# Minibinder variants against a peptidylprolyl isomerase

Target, a eukaryotic peptidylprolyl isomerase: MKFLALLTLTLTTLTTATPLLIEVTESVTCTRKTKNGDNVAMHYRGTLASDGSEFDASYNRGQPLKFKLGSGRVIKGWDQGLLDMCIGEKRKLTIPPEYGYGDRGVGPIPGGATLIFETELVGIDGVDKDEL

Starting design, a 94-residue minibinder: DEIEEEYKDGVEEVLIKMQMEMFIMIHHLEQNAEKNARRLAKAIEEGDADEAERVIDQMEANVEQFFRNARDVVERRDKKLREVEEERERKRAQ

In silico complex, binder last:
């Protein structure tokens, strides 16, 4: 193994060691991707990483959550993890507590919890599906 | 008017975060209610009075905890909204 290849591997592992993990689980090709300031409609299912228990799911209410992306209206893991997303795309977000509900938690979400969100982008206000 | 837009953004942030927290707590209450309804029905079918009483007590405790959590959310909302209003006033005084 050459020294440059070893250095590249170590630099890669250092630069990819982030607290937020973003995985595309259903890929969609599009030209108009989400950006800061978009009003989006998002379906989701949230579970605790610790035991897989579900703490919320928009599907049970029959309607996606609507919010302005990148504006602090949702947890940090969503504001960062749902950028550059195509309508119809699905992602799995692994969200450490710093990007979620922190040391306080909320209801059944204990303090210090890592969250798993399965997300689906349903729409972007002002963007027709035909414009993809 | 940048100050008014920041104020409106701050209020919306607080309300949406409260909505998310309430959804989480409602989901938890619904899951517990579904589970305990099945436990209660089984206890009644089997004639297990002690288990039936335990399930009823748990259902009551779950509802009581939900209301305590909901009140806490409302109180935190009110505090955050006051902070947003104070920032608006601070900027207008400059």
């Amino acid at each position: 193994m050459k020294f440059l290849a070893l250095l590249t591997l170590t630099l890669t592992t250092l630069t990819t060691a982030t607290p937020l993990l973003i995985e595309v689980t259903e890929s969609v090709t599009c030209t108009r991707k989400t950006k800061n300031g978009d009003n989006v409609a998002m379906h989701y299912r949230g579970t605790l990483a610790s035991d897989g228990s579900e703490f919320d799911a928009s599907y049970n209410r029959g309607q996606p959550l609507k919010f302005k992306l990148g504006s602090g209206r949702v947890i940090k893991g969503w504001d960062q993890g749902l950028l550059d997303m195509c309508i119809g795309e699905k992602r799995k977000l692994t969200i450490p507590p710093e990007y979620g509900y922190g040391d306080r938690g909320v209801g059944p979400i204990p303090g210090g919890a890592t969250l798993i969100f399965e997300t689906e982008l349903v729409g972007i206000d002002g963007v027709d599906k035909d414009e993809l | 008017d940048e100050i008014e837009e920041e104020y409106k953004d701050g209020v919306e942030e607080v309300l949406i975060k409260m909505q998310m927290e309430m959804f989480i707590m409602i989901h938890h209450l619904e899951q517990n209610a579904e589970k305990n309804a099945r436990r209660l029905a089984k206890a009644i079918e089997e004639g297990d009075a002690d288990e039936a009483e335990r399930v009823i007590d748990q259902m009551e405790a779950n509802v009581e905890q939900f209301f305590r959590n909901a009140r806490d959310v409302v109180e935190r909302r009110d505090k955050k909204l006051r902070e947003v209003e104070e920032e608006r006033e601070r900027k207008r005084a400059q």

The site on the target combined strand residues (Y44, E54 to D56, L65), helical residues (R61, Y101) and loops around R73 and P108. The binder laid helix 1 across it, while helix 2 came near target R104.

All structures and binding effects were computed from models rather than measured. Each round mutated the reference, meaning the best design so far, and was compared with it.

## Round 1: E12D

E12D left predicted binding about the same, and the reference was unchanged. On helix 1, the shorter aspartate still lay against target R73 and formed a salt bridge with it, suggesting that either acid could serve.

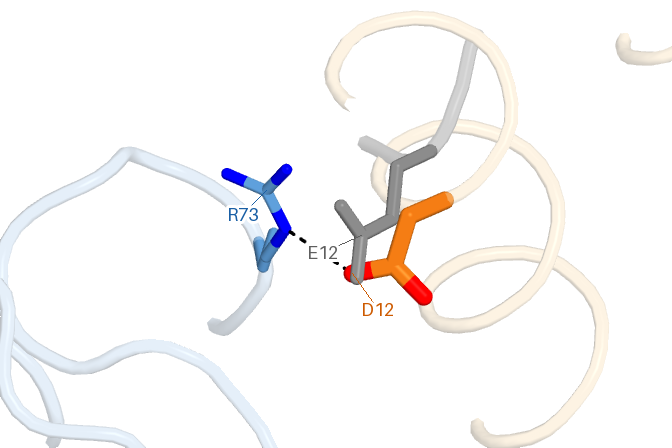
E12D beside target R73, with the old side chain gray, the new one orange and the target blue. Throughout, dashed lines are the polar contacts of just the one model drawn; the text follows the consensus of the predictions, so the two can differ.

## Round 2: E21L

E21L was predicted to impair binding and was dropped. The glutamate on helix 1 had rested against target V106. The leucine variant could not be placed reliably, so its contacts offered no explanation.

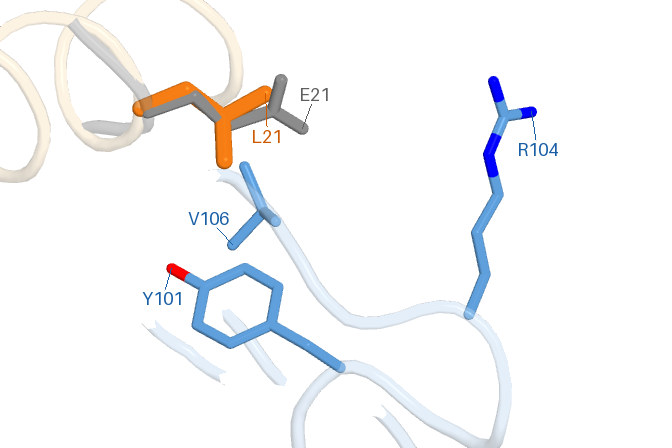
E21L with target Y101, R104 and V106.

## Round 3: H27R

H27R came out level in the prediction and was not kept. The histidine, late in helix 1, had hydrogen-bonded to target E54 and the F55 backbone. Arginine stayed against target F55 and D56 and formed a salt bridge with E54, apparently an even exchange of polar contacts.

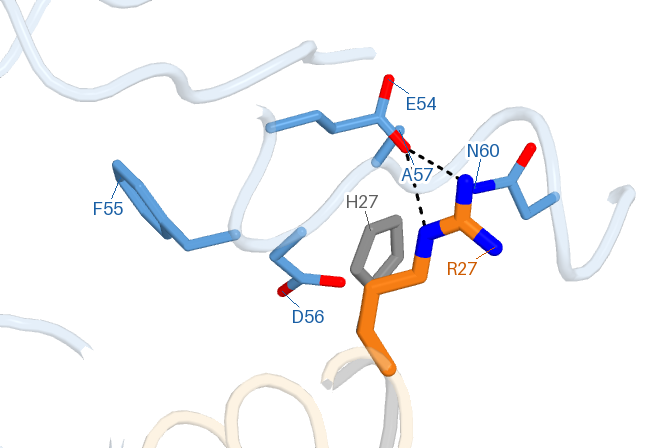
H27R with target E54, F55 and D56.

## Round 4: E13N

E13N was predicted to improve binding and entered the reference. The helix 1 glutamate had simply leaned on target G72 and R73. Asparagine kept the R73 contact and hydrogen-bonded to the backbone of target S71 and G72. Its amide can donate hydrogen bonds, unlike a carboxylate, which probably suited this loop.

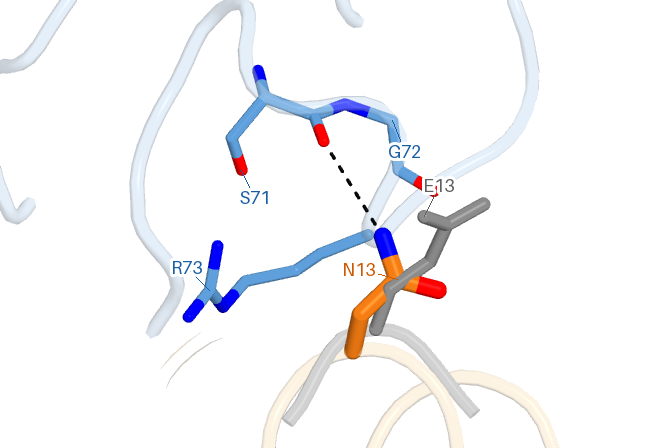
E13N with target S71, G72 and R73.

## Round 5: Q19R

Q19R was computed to be unfavorable and was set aside. The helix 1 glutamine had only grazed target L65, and arginine merely brushed L65 and K66. Elsewhere, binder R76 met target R104, and binder N13 lost its bond to target G72. These small shifts gave no clear cause.

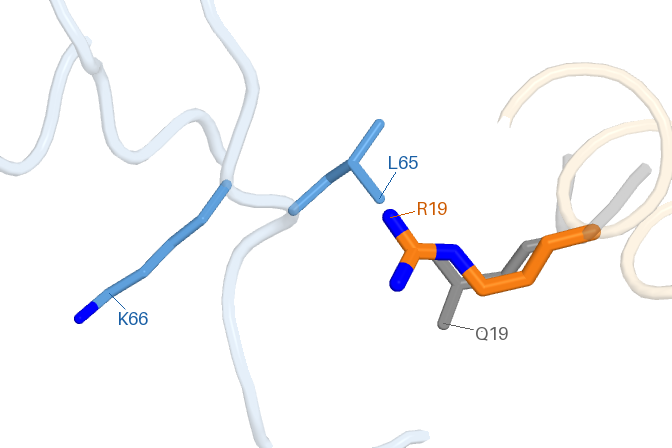
Q19R with target L65 and K66.

## Round 6: E21W

E21W came out behind in the prediction, so the reference stood. In that reference, binder E21 formed a salt bridge with target R104. Tryptophan gave this up, kept contact with target V106 and added Y101. Helix 2 gained contacts, while binder N13 again lost its G72 bond. Together with E21L, this suggested that the acid mattered more than hydrophobic bulk.

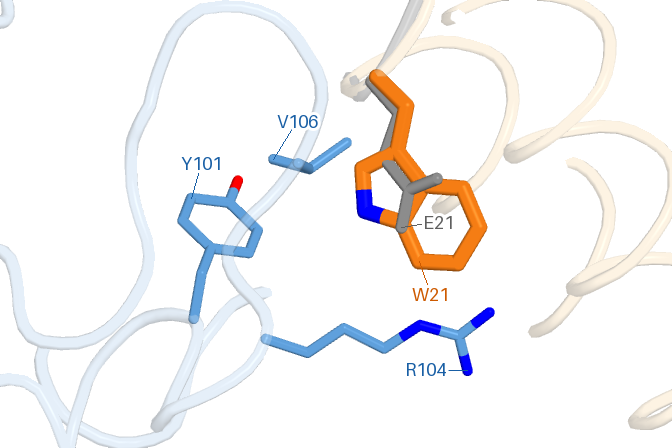
E21W with target Y101, R104 and V106.

## Round 7: I16M

I16M gave a large predicted gain and was carried forward. Isoleucine on helix 1 had contacted target R73, whereas methionine also reached L65, probably because its longer, flexible chain could span the gap. Binder R76 met target R104, and binder N13 traded its bond to target G72 for one to R73, so the G72 bond appeared dispensable.

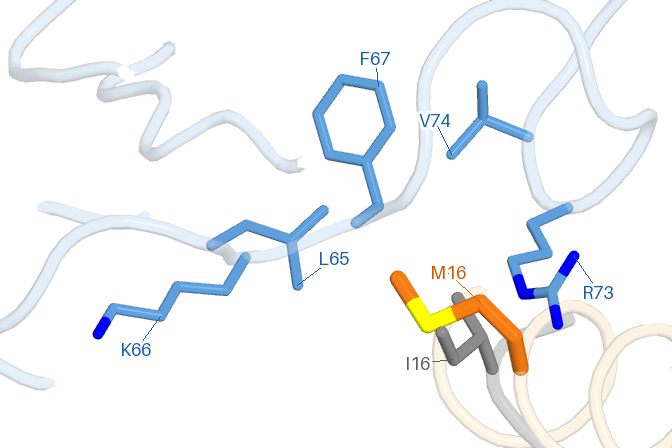
I16M with target L65, F67, R73 and V74.

## Round 8: D9E/M25V/R76Y

D9E/M25V/R76Y was predicted to bind better and became the reference. On helix 1, the longer E9 kept the salt bridge to target R73 and added one to K68. Binder V25 skimmed target V106 and G107, where methionine had skimmed G107. On helix 2, Y76 stayed against target R104 without arginine's like charge. Better charge matching was a plausible cause, but no mutation was tested alone.

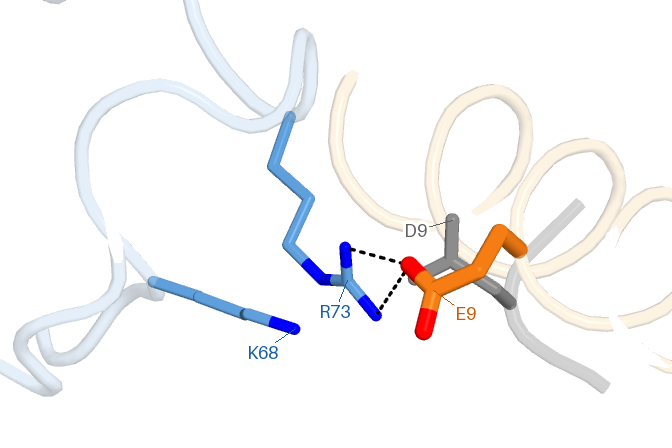
D9E with target K68 and R73.

## Round 9: I24S

I24S brought a large predicted loss and was discarded. Isoleucine on helix 1 had nestled among target F55, D56, Y101, P108 and I109, of which serine reached only P108. The small, polar side chain probably left this largely hydrophobic patch unfilled. New contacts from binder M20 to target V74 and W78 evidently did not compensate.

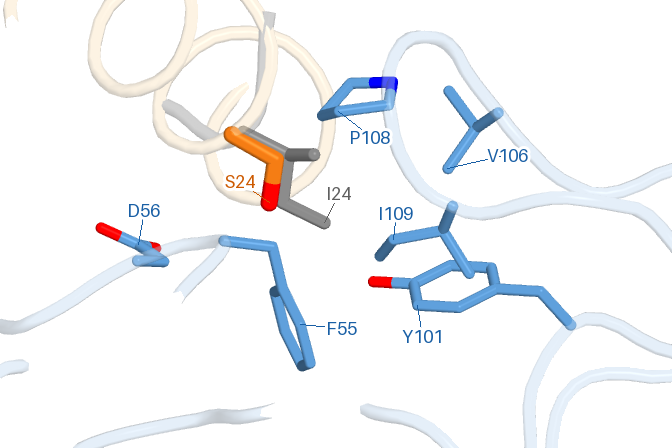
I24S with target F55, D56, Y101, P108 and I109.

## Round 10: E9Q/F23W/H27I

E9Q/F23W/H27I was computed to be strongly unfavorable and was not retained. Binder Q9 replaced the salt bridges with a hydrogen bond to target R73, and binder W23 lay against target R61 as phenylalanine had. Binder I27 lost histidine's hydrogen bonds to target E54 and N60 and scarcely reached F55 and D56. Losing those polar contacts may have mattered, although the mutations were not separated.

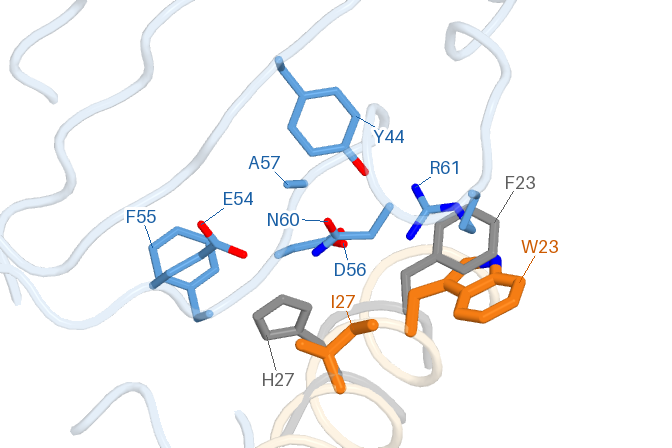
H27I and F23W with target E54, F55, D56, N60 and R61.

## Round 11: E9Q/M20F/Y76L

The prediction put E9Q/M20F/Y76L behind the reference, which stayed. Binder Q9 again hydrogen-bonded to target R73 in place of the salt bridges, and binder L76 kept contact with target R104. In the middle of helix 1, F20 added target Y44, W78 and F117 to methionine's L65 contact. The wider aromatic contact did not carry the combination, and the cause of the loss remained unresolved.

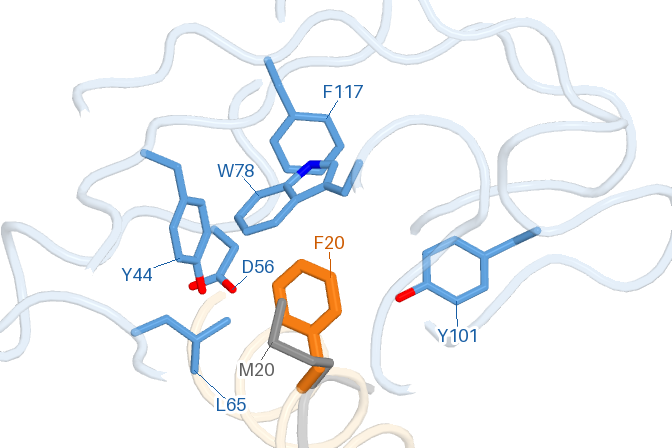
M20F with target Y44, L65, W78 and F117.

## Round 12: N13W

N13W was predicted to bind worse, and asparagine was retained. It had hydrogen-bonded to target R73 and the S71 backbone. Tryptophan sat against target G72 and bonded to its backbone but lost S71 and R73, suggesting that a compact amide fitted the loop better.

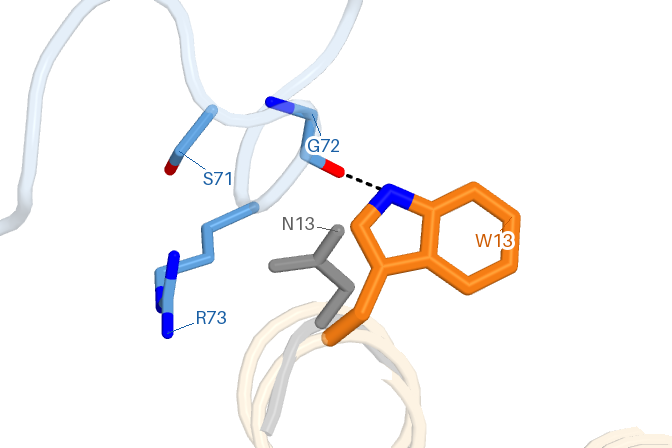
N13W with target S71, G72 and R73.

## Round 13: E9L/E21D/R77A

E9L/E21D/R77A produced a predicted loss and was dropped. Binder L9 gave up the salt bridges to target K68 and R73. The shorter D21 hydrogen-bonded to target Y101 but no longer bridged to R104. On helix 2, A77 removed a like charge near target R104 and made no lasting contact. The lost ion pairs may have outweighed that relief, though no single mutation could be blamed.

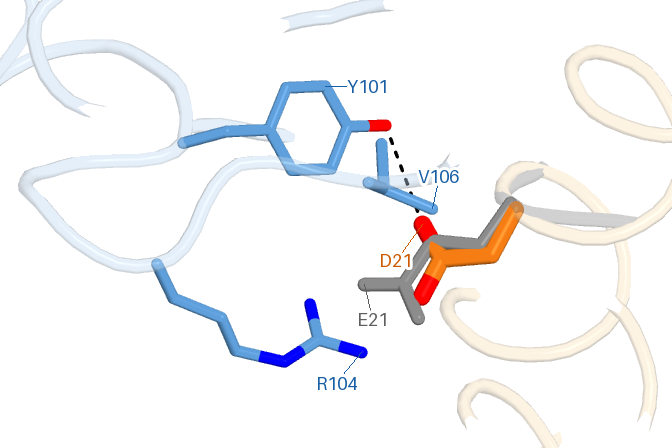
E21D with target Y101, R104 and V106.

## Round 14: H28T/Q31K/Y76Q

H28T/Q31K/Y76Q was predicted to impair binding, leaving the reference in place. Binder T28 and Q76 still touched target P108 and R104, respectively. On helix 1, K31 exchanged a backbone hydrogen bond with target E54 for a salt bridge. Elsewhere, binder E9 lost target K68, while binder M20 and D72 gained contacts. These mixed changes did not explain the result.

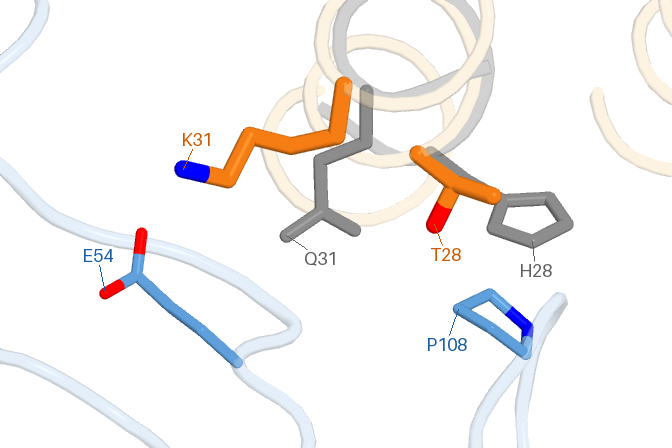
Q31K and H28T with target E54 and P108.

## Round 15: K17D/H27L/H28F

K17D/H27L/H28F came out far behind in the prediction and was discarded. In the reference, binder K17 lay against target R73, binder H27 bonded to target E54 and N60, and binder H28 touched target P108. The variant had no dependable modelled placement. Leucine's inability to make side-chain hydrogen bonds was therefore only one possible cause.

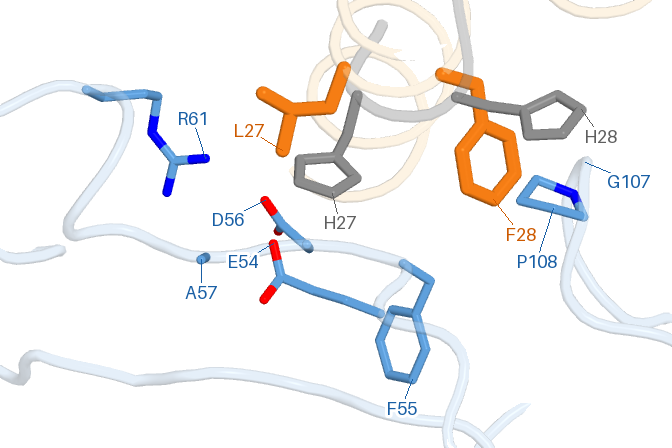
H27L and H28F, laid onto the reference's pose, with target E54, F55, D56 and P108.

## Round 16: E9Y

E9Y made little difference to predicted binding and was not adopted. Tyrosine lost the salt bridges to target K68 and R73 but settled against S71 and hydrogen-bonded to its backbone. Either the new contacts compensated or the bridges had contributed little.

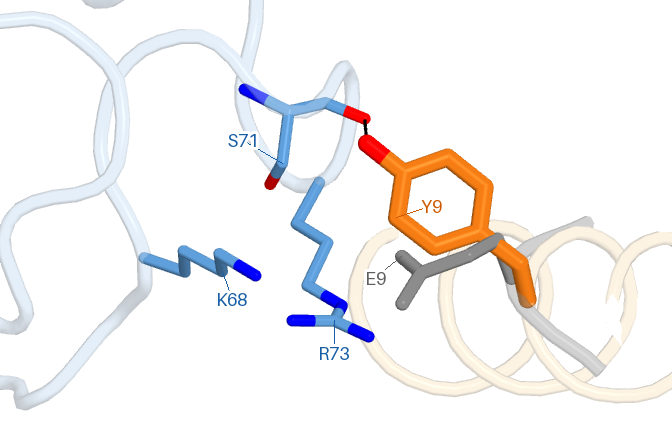
E9Y with target K68, S71 and R73.

## The final design

The best design overall was the round 8 reference: DEIEEEYKEGVENVLMKMQMEMFIVIHHLEQNAEKNARRLAKAIEEGDADEAERVIDQMEANVEQFFRNARDVVEYRDKKLREVEEERERKRAQ

It carried D9E/E13N/I16M/M25V/R76Y and was predicted to bind far better than the start, with a confidently modelled interface.

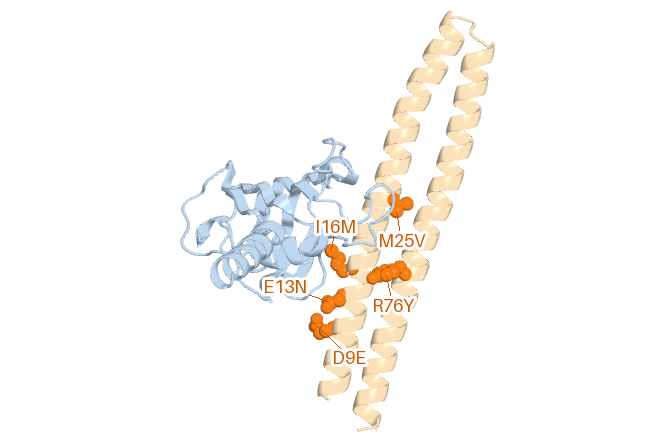
The final complex, with the target pale blue, the binder pale orange and the side chains that differ from the start as orange spheres.

## What this target wants from a binder

The predictions favored an interface carried by helix 1, with hydrophobic side chains near its center. The clearest cases were binder I24, among target F55, Y101, P108 and I109, and a flexible M16 spanning target L65 and R73.

Around these, they favored a small amide at binder position 13 for the target's S71 to R73 loop, and glutamate at 21 near target R104. At binder position 27, histidine and arginine both supplied a polar partner for target E54. Binder position 12 accepted either acid, and position 9 glutamate or tyrosine. Binder V25 and Y76 were supported only in combination with E9.

The changes to avoid, by these predictions, were a small polar residue at binder position 24, hydrophobic residues at 21, tryptophan at 13 and arginine at 19. Aliphatic residues at 27 were also suspect, although they appeared only alongside other mutations.